Client: The target is a PTS EIIB type-3 domain-containing protein from Coriobacteriaceae: MKWMLCCFAGMTTSILGAKLEEEARGRGLDVEVKVFPIAEAESAMDGMQAILLGPHVKYMAEELAKTAGDIPIYIIPPQDFGMMNTKKIVDAVLEAIG

My starting antibody Fv, numbered sequentially along each chain, is: VH: QVQLVQSGAEVKKPGSSVKVSCKASGYTLDDYGIHWVRQAPGQGLEWMGVIYMGYGMPDYNQRFKGRVTITADESTSTAYMELSSLRSEDTAVYYCARGENRTMALDYWGQGTLVTVSS VL: DIVMTQTPLSLSVTPGQPASISCRSSRSLLDSRGNNYLHWYLQKPGQSPQLLIYKASNRFIGVPDRFSGSGSGTDFTLKISRVEAEDVGVYYCSQGYKLPITFGQGTKLEIK

The predicted pose of the binder on its target:
Amino acid sequence: MKWMLCCFAGMTTSILGAKLEEEARGRGLDVEVKVFPIAEAESAMDGMQAILLGPHVKYMAEELAKTAGDIPIYIIPPQDFGMMNTKKIVDAVLEAIG
Amino acid sequence: QVQLVQSGAEVKKPGSSVKVSCKASGYTLDDYGIHWVRQAPGQGLEWMGVIYMGYGMPDYNQRFKGRVTITADESTSTAYMELSSLRSEDTAVYYCARGENRTMALDYWGQGTLVTVSS
Amino acid sequence: DIVMTQTPLSLSVTPGQPASISCRSSRSLLDSRGNNYLHWYLQKPGQSPQLLIYKASNRFIGVPDRFSGSGSGTDFTLKISRVEAEDVGVYYCSQGYKLPITFGQGTKLEIK
Repeated sequence: MKWMLCCFAGMTTSILGAKLEEEARGRGLDVEVKVFPIAEAESAMDGMQAILLGPHVKYMAEELAKTAGDIPIYIIPPQDFGMMNTKKIVDAVLEAIG
Repeated sequence: QVQLVQSGAEVKKPGSSVKVSCKASGYTLDDYGIHWVRQAPGQGLEWMGVIYMGYGMPDYNQRFKGRVTITADESTSTAYMELSSLRSEDTAVYYCARGENRTMALDYWGQGTLVTVSS
Repeated sequence: DIVMTQTPLSLSVTPGQPASISCRSSRSLLDSRGNNYLHWYLQKPGQSPQLLIYKASNRFIGVPDRFSGSGSGTDFTLKISRVEAEDVGVYYCSQGYKLPITFGQGTKLEIK
């Protein structure tokens, strides 16, 4: 599975992406988390099974939904983003995928 | 009126740390980060990092890895930037600036804080 | 990191004459919705930088209409139609496309 993680693509976003992959791997899931700046989200979403948005870019959710088709968009809650609560984030994304 | 008011100038010895404050007022914090930008004498602008006050998560320029810590106290609307292991090359004016999340344009700037590092 | 390159690095202009500053980025700053994440700042002598233009062409509040921005993708221009004495300072372009935020080297504008 490929998941898109969008923020401003700084160090924090890259660290979170790696920790989400580690959490998924610990569960036996083959997940690749692809990190993009929010400006690239619409052009890069093809082939993704989920789109994860940092809370500070949540304003893009409605616009991205217009082009995402069936790809679920998950806005990471501020507390889970700030604490890098990868267990809760992975749980929520898997539920959204169904 | 949006205002960013910084703490006063500091003189530091090499190897020490400095902590600069930035009190923000005149706006609601939701869609803005507080960014830190420095300028060495006669030089250009160098971005150091940001904090999104309501989320409590900073982000940093890798060039300062391990030396910069950015924090916030939301109850006082104050951001802090701490630079450790100071060197003479860290002599600069340190600015805080408000950045809109949608554009990352730095629309309002603090007055700047001169930090001088000398033996 | 996105590298921002300004030209010229120094300008000397007679009052009332136009000025033009170029900024080039090492990658496109254009998104799929047509936004260019390129901003211009002026730092007057002894002052903090101030925002002039955001998203390539939008004047910030209070900025005189003699300032205009243009360009797209990797090539951008700031123009001052008639330079005034108060326009003296260093002009910086910057990208807001992704972190870290990066700036051009600056263009010093002087009155001759």

Consultant: All structures and binding effects discussed here are computed predictions rather than laboratory measurements.

Client: Would heavy-chain D59→E / light-chain Y97→R be worth keeping?

Consultant: No, predicted binding declines sharply. Heavy-chain D59 in CDR-H2 hydrogen-bonds to the backbone of target M11 and T12, while light-chain Y97 in CDR-L3 lies against target A39 and hydrogen-bonds to E40. The variant cannot be placed reliably, so its contacts are unknown.

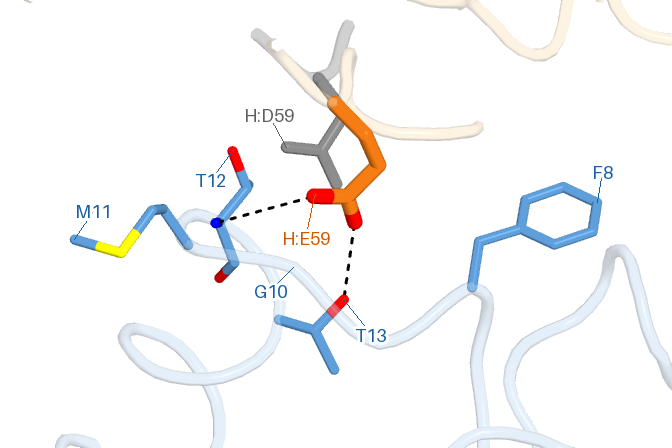
Heavy-chain D59→E, with the old side chain gray, the new one orange, and target residues including G10, M11 and T12 blue. Dashes in these pictures mark polar contacts in a single prediction; the text goes by what most predictions agree on, which may be fewer bonds.

Client: Would ordering heavy-chain Y52→L / M57→A give me a better binder?

Consultant: No, a much worse one is predicted. In CDR-H2, leucine keeps Y52's contact with target H56 but loses F8, and alanine loses methionine's contact with target F81. Both shorter side chains probably leave aromatic surface uncovered.

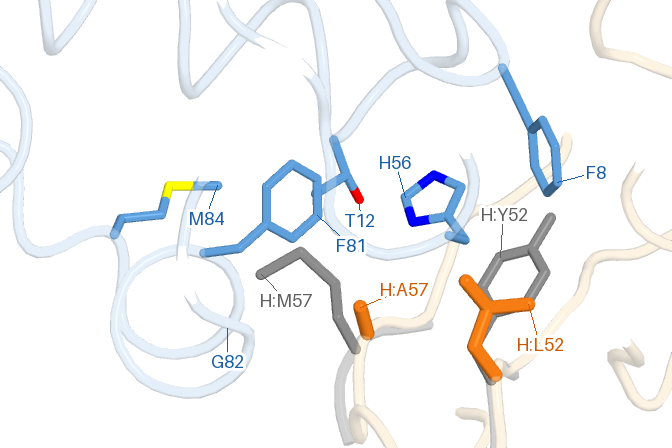
Heavy-chain Y52→L / M57→A near target F8, H56 and F81.

Client: Is heavy-chain D59→H / light-chain R33→F likely to gain or lose affinity?

Consultant: Likely to lose a great deal. It removes the aspartate that holds the target backbone and the CDR-L1 arginine that forms salt bridges with target E42 and E63. No dependable structure shows what replaces those interactions.

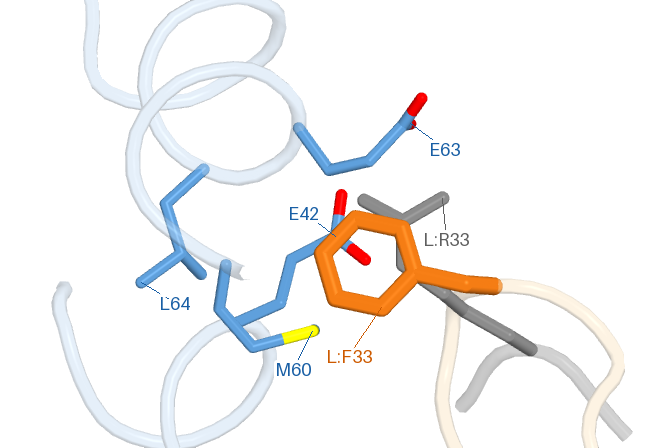
Light-chain R33→F near target E42, M60 and E63.

Client: If I adopted light-chain K98→F, would it be worth keeping?

Consultant: No, modelled binding declines. Either residue at this CDR-L3 position rests against target P37, so the contacts don't explain the loss.

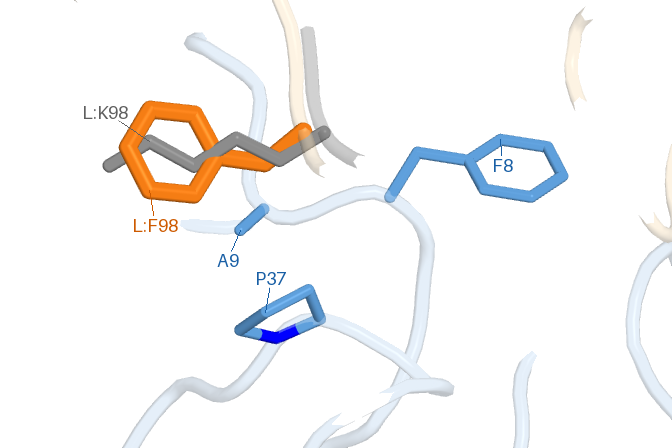
Light-chain K98→F near target F8, A9 and P37.

Client: Would heavy-chain Y55→E / light-chain D31→A give me a better binder?

Consultant: No, expect a much worse one. Heavy-chain Y55 in CDR-H2 covers target P55, H56 and P78. Glutamate hydrogen-bonds to H56 and reaches target F81 but abandons the prolines, and heavy-chain M57 loses F81. A charge may suit this largely nonpolar patch poorly. The light-chain alanine still touches target A39.

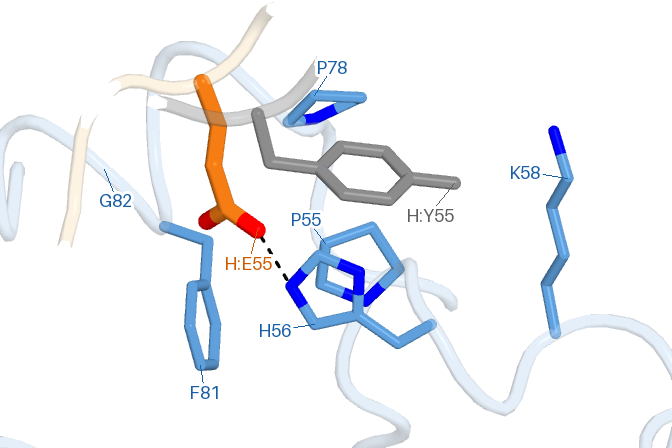
Heavy-chain Y55→E near target P55, H56, P78 and F81.

Client: Assess whether light-chain S32→M is likely to gain or lose affinity.

Consultant: Likely to gain, so it becomes the incumbent. This CDR-L1 position trades a hydrogen bond to target E42 for packing against E42 and S43, and light-chain R33 now packs against E42 too. The longer side chain probably buries more of that helix.

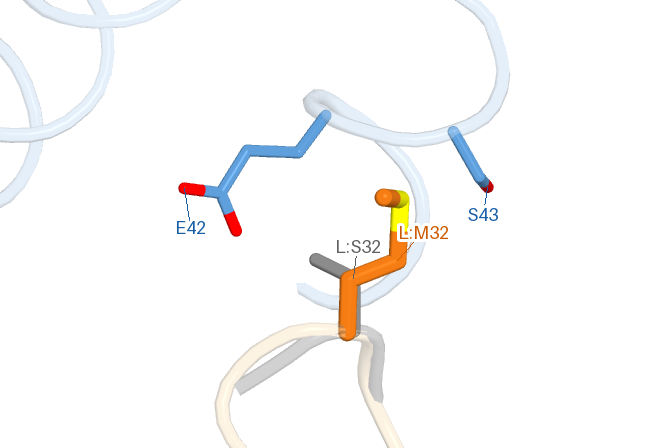
Light-chain S32→M near target E42 and S43.

Client: Would heavy-chain M57→T / R102→P be worth adding?

Consultant: Not especially; predicted binding barely changes, and the incumbent stays. Threonine gives up target F81 but touches T12 and hydrogen-bonds to the G82 backbone. In CDR-H3, proline exchanges arginine's contact with target Y59 for M60. Heavy-chain Y55 and N101 also gain contacts, so gains may offset losses.

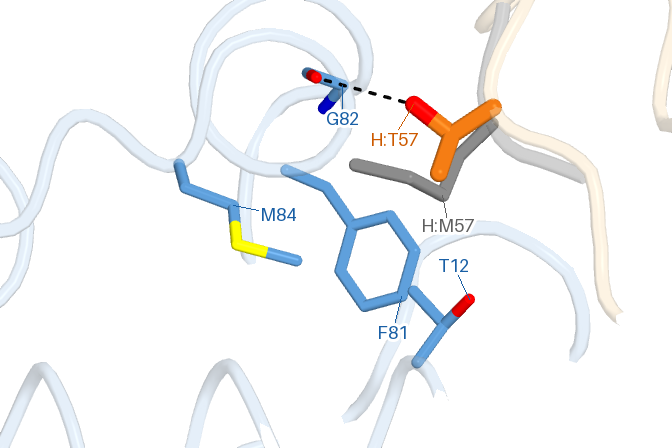
Heavy-chain M57→T near target T12, F81 and G82.

Client: Would ordering heavy-chain D59→Q / light-chain R33→Q improve on what I have?

Consultant: No, the prediction is a far worse binder, with no trustworthy placement. In the incumbent, heavy-chain D59 holds the target's M11 and T12 backbone, and light-chain R33 lies against target E42, M60 and E63. Glutamine can hydrogen-bond, but lacks the charges that may suit these sites.

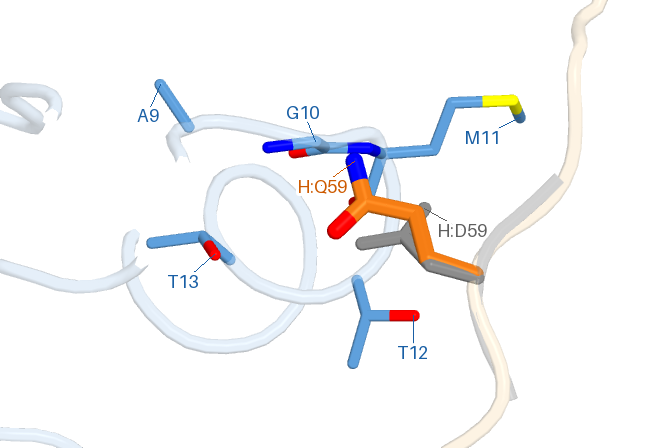
Heavy-chain D59→Q, overlaid on the earlier design's pose, near target G10, M11 and T12.

Client: Should light-chain Y97→F / L99→H gain or lose affinity?

Consultant: It is likely to gain, and both changes join the incumbent. Phenylalanine loses the hydrogen bond to target E40 but still packs against A39 and E40 and adds P37. Histidine drops target G10 while keeping the packing and backbone-to-backbone hydrogen bond with F8. Heavy-chain D59 also regains a hydrogen bond to target T12. Neither change can be credited alone.

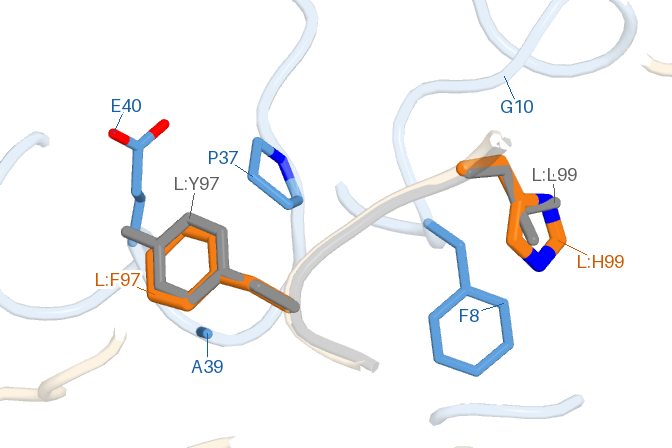
Light-chain Y97→F / L99→H near target F8, P37, A39 and E40.

Client: Would heavy-chain Y55→K / light-chain D31→S be worth adopting?

Consultant: No, computed binding falls steeply. The tyrosine covers target P55, H56 and P78, and the aspartate touches target A39. Charge beside the prolines may again be unwelcome, but the variant's geometry is too uncertain to tell.

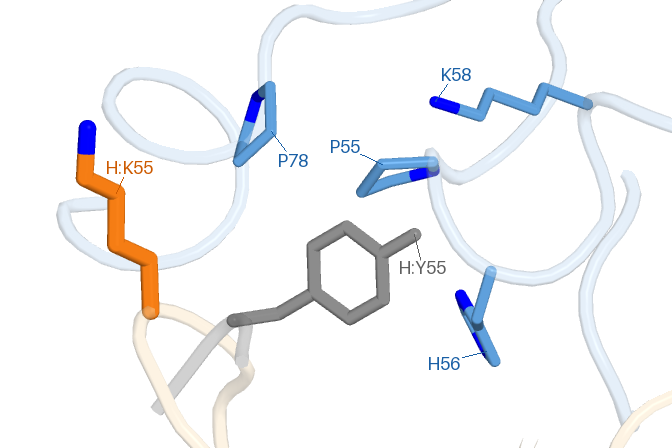
Heavy-chain Y55→K, overlaid on the earlier design's pose, near target P55, H56, K58 and P78.

Client: Would heavy-chain R102→I / light-chain F97→K make a better binder?

Consultant: No, a worse one is expected. Isoleucine shifts from target Y59 to V57 and M60, and lysine keeps target A39 and E40 but loses P37. Heavy-chain M104 also leaves target F8. Lost nonpolar packing may outweigh the new contacts.

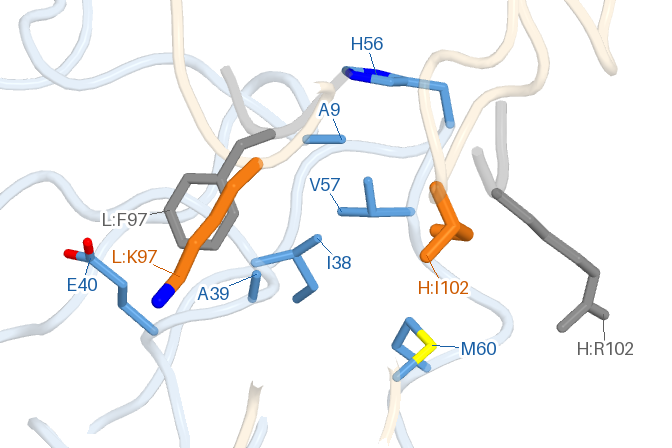
Heavy-chain R102→I / light-chain F97→K near target A39, E40, V57 and M60.

Client: Assess the likely effect of heavy-chain M57→S on affinity.

Consultant: A large loss is likely. In the incumbent, methionine spans target P55, H56 and F81, whereas serine retains only F81. Serine probably offers too little nonpolar surface. Threonine, tolerated earlier alongside another change, has an extra methyl group and finds other contacts.

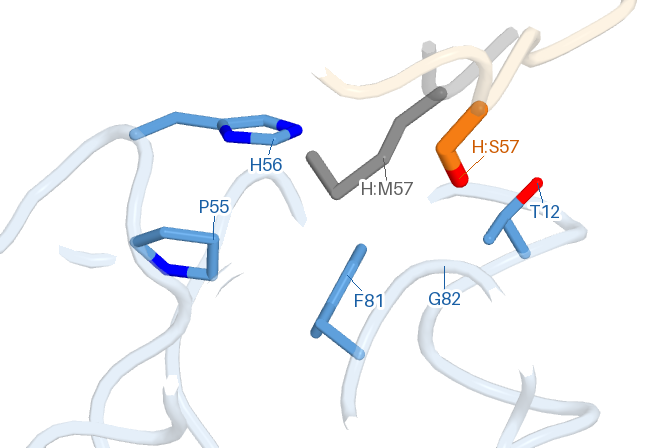
Heavy-chain M57→S near target P55, H56 and F81.

Client: Would heavy-chain Y52→F / light-chain D31→E be worth keeping?

Consultant: No, predicted binding drops greatly. Phenylalanine preserves the contacts with target F8 and H56. Glutamate still touches target A39 but brings its negative charge close to E42. Repulsion is plausible, though the missing tyrosine hydroxyl could also matter.

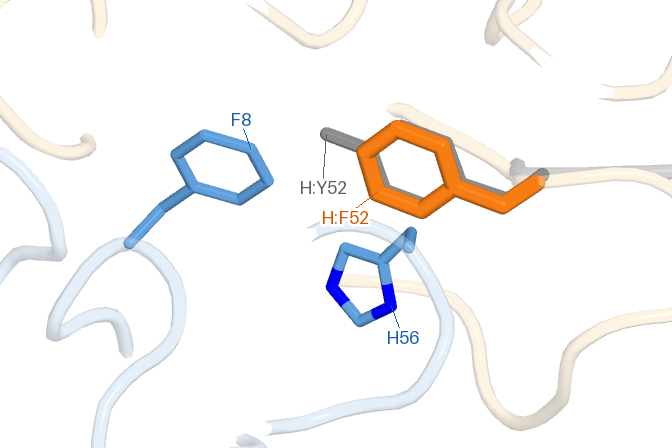
Heavy-chain Y52→F near target F8 and H56.

Client: Would ordering light-chain M32→K give me a better binder?

Consultant: No, an equivalent one is predicted, so methionine stays. Both lie along target E42 and S43, suggesting that a long side chain matters more here than charge.

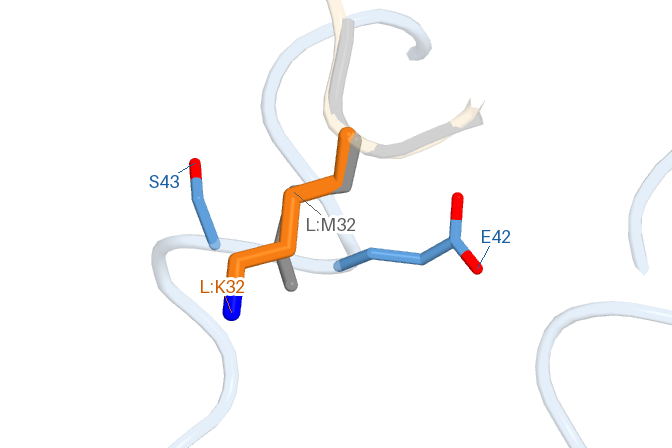
Light-chain M32→K near target E42 and S43.

Client: Is heavy-chain Y55→I / M104→L likely to gain or lose affinity?

Consultant: Likely to gain, making it the incumbent. Isoleucine keeps target P55 and H56 and exchanges P78 for F81, while heavy-chain M57 adds target G82. Leucine in CDR-H3 retains methionine's contact with target F8. Branched hydrophobic residues may fit more snugly, though their contributions can't be separated.

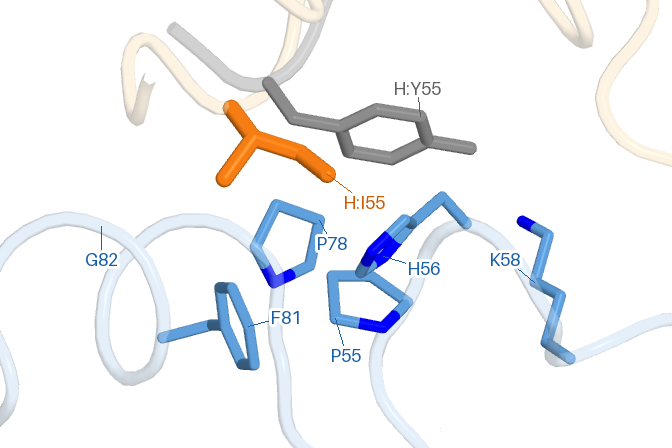
Heavy-chain Y55→I near target P55, H56, P78 and F81.

Client: Would heavy-chain Y52→L / R102→Y be worth adopting?

Consultant: No, modelled binding declines severely. Leucine still touches target F8 and H56, and the new tyrosine still meets target Y59. Despite some gains nearby, heavy-chain M57 loses target T12 and G82, and heavy-chain P58 loses its backbone hydrogen bond to T12. CDR-H2 may be seated less well.

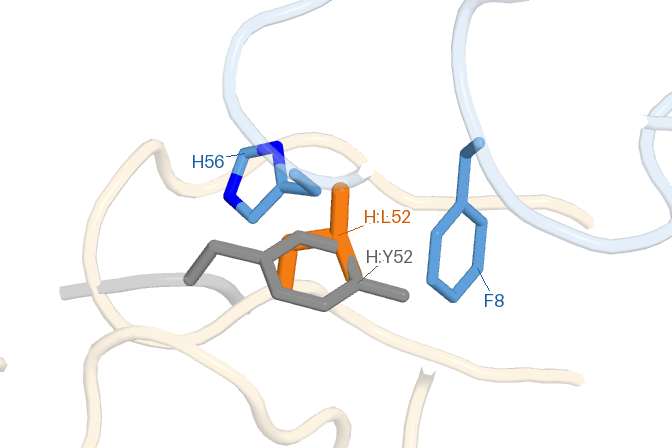
Heavy-chain Y52→L near target F8 and H56.

Client: Which design comes out best overall?

Consultant: The one carrying heavy-chain Y55→I / M104→L and light-chain S32→M / Y97→F / L99→H. It has a confidently modelled interface and is predicted to bind far better than the start: VH: QVQLVQSGAEVKKPGSSVKVSCKASGYTLDDYGIHWVRQAPGQGLEWMGVIYMGIGMPDYNQRFKGRVTITADESTSTAYMELSSLRSEDTAVYYCARGENRTLALDYWGQGTLVTVSS VL: DIVMTQTPLSLSVTPGQPASISCRSSRSLLDMRGNNYLHWYLQKPGQSPQLLIYKASNRFIGVPDRFSGSGSGTDFTLKISRVEAEDVGVYYCSQGFKHPITFGQGTKLEIK

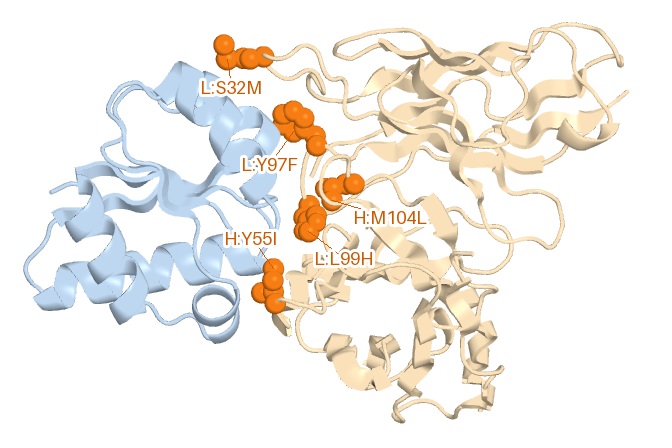
The final complex, with the target pale blue, the binder pale orange and the changed side chains as orange spheres.

Client: What does this target want from a binder?

Consultant: The predictions favor nonpolar cover over target F8, P55, H56 and F81, supplied by heavy-chain Y52, I55, M57 and L104. They also favor the short, acidic heavy-chain D59 against the target's M11 and T12 backbone. On the light chain, they prefer a long side chain at 32, R33 beside the target's glutamates, F97 over target P37 and A39, and H99 pairing with the target F8 backbone.

They argue against serine at heavy-chain 57 and phenylalanine at light-chain 98. Less certainly, because the evidence comes from paired changes, they discourage replacing heavy-chain Y52 or D59, replacing light-chain D31 or R33, and putting a charge at heavy-chain 55 or light-chain 97.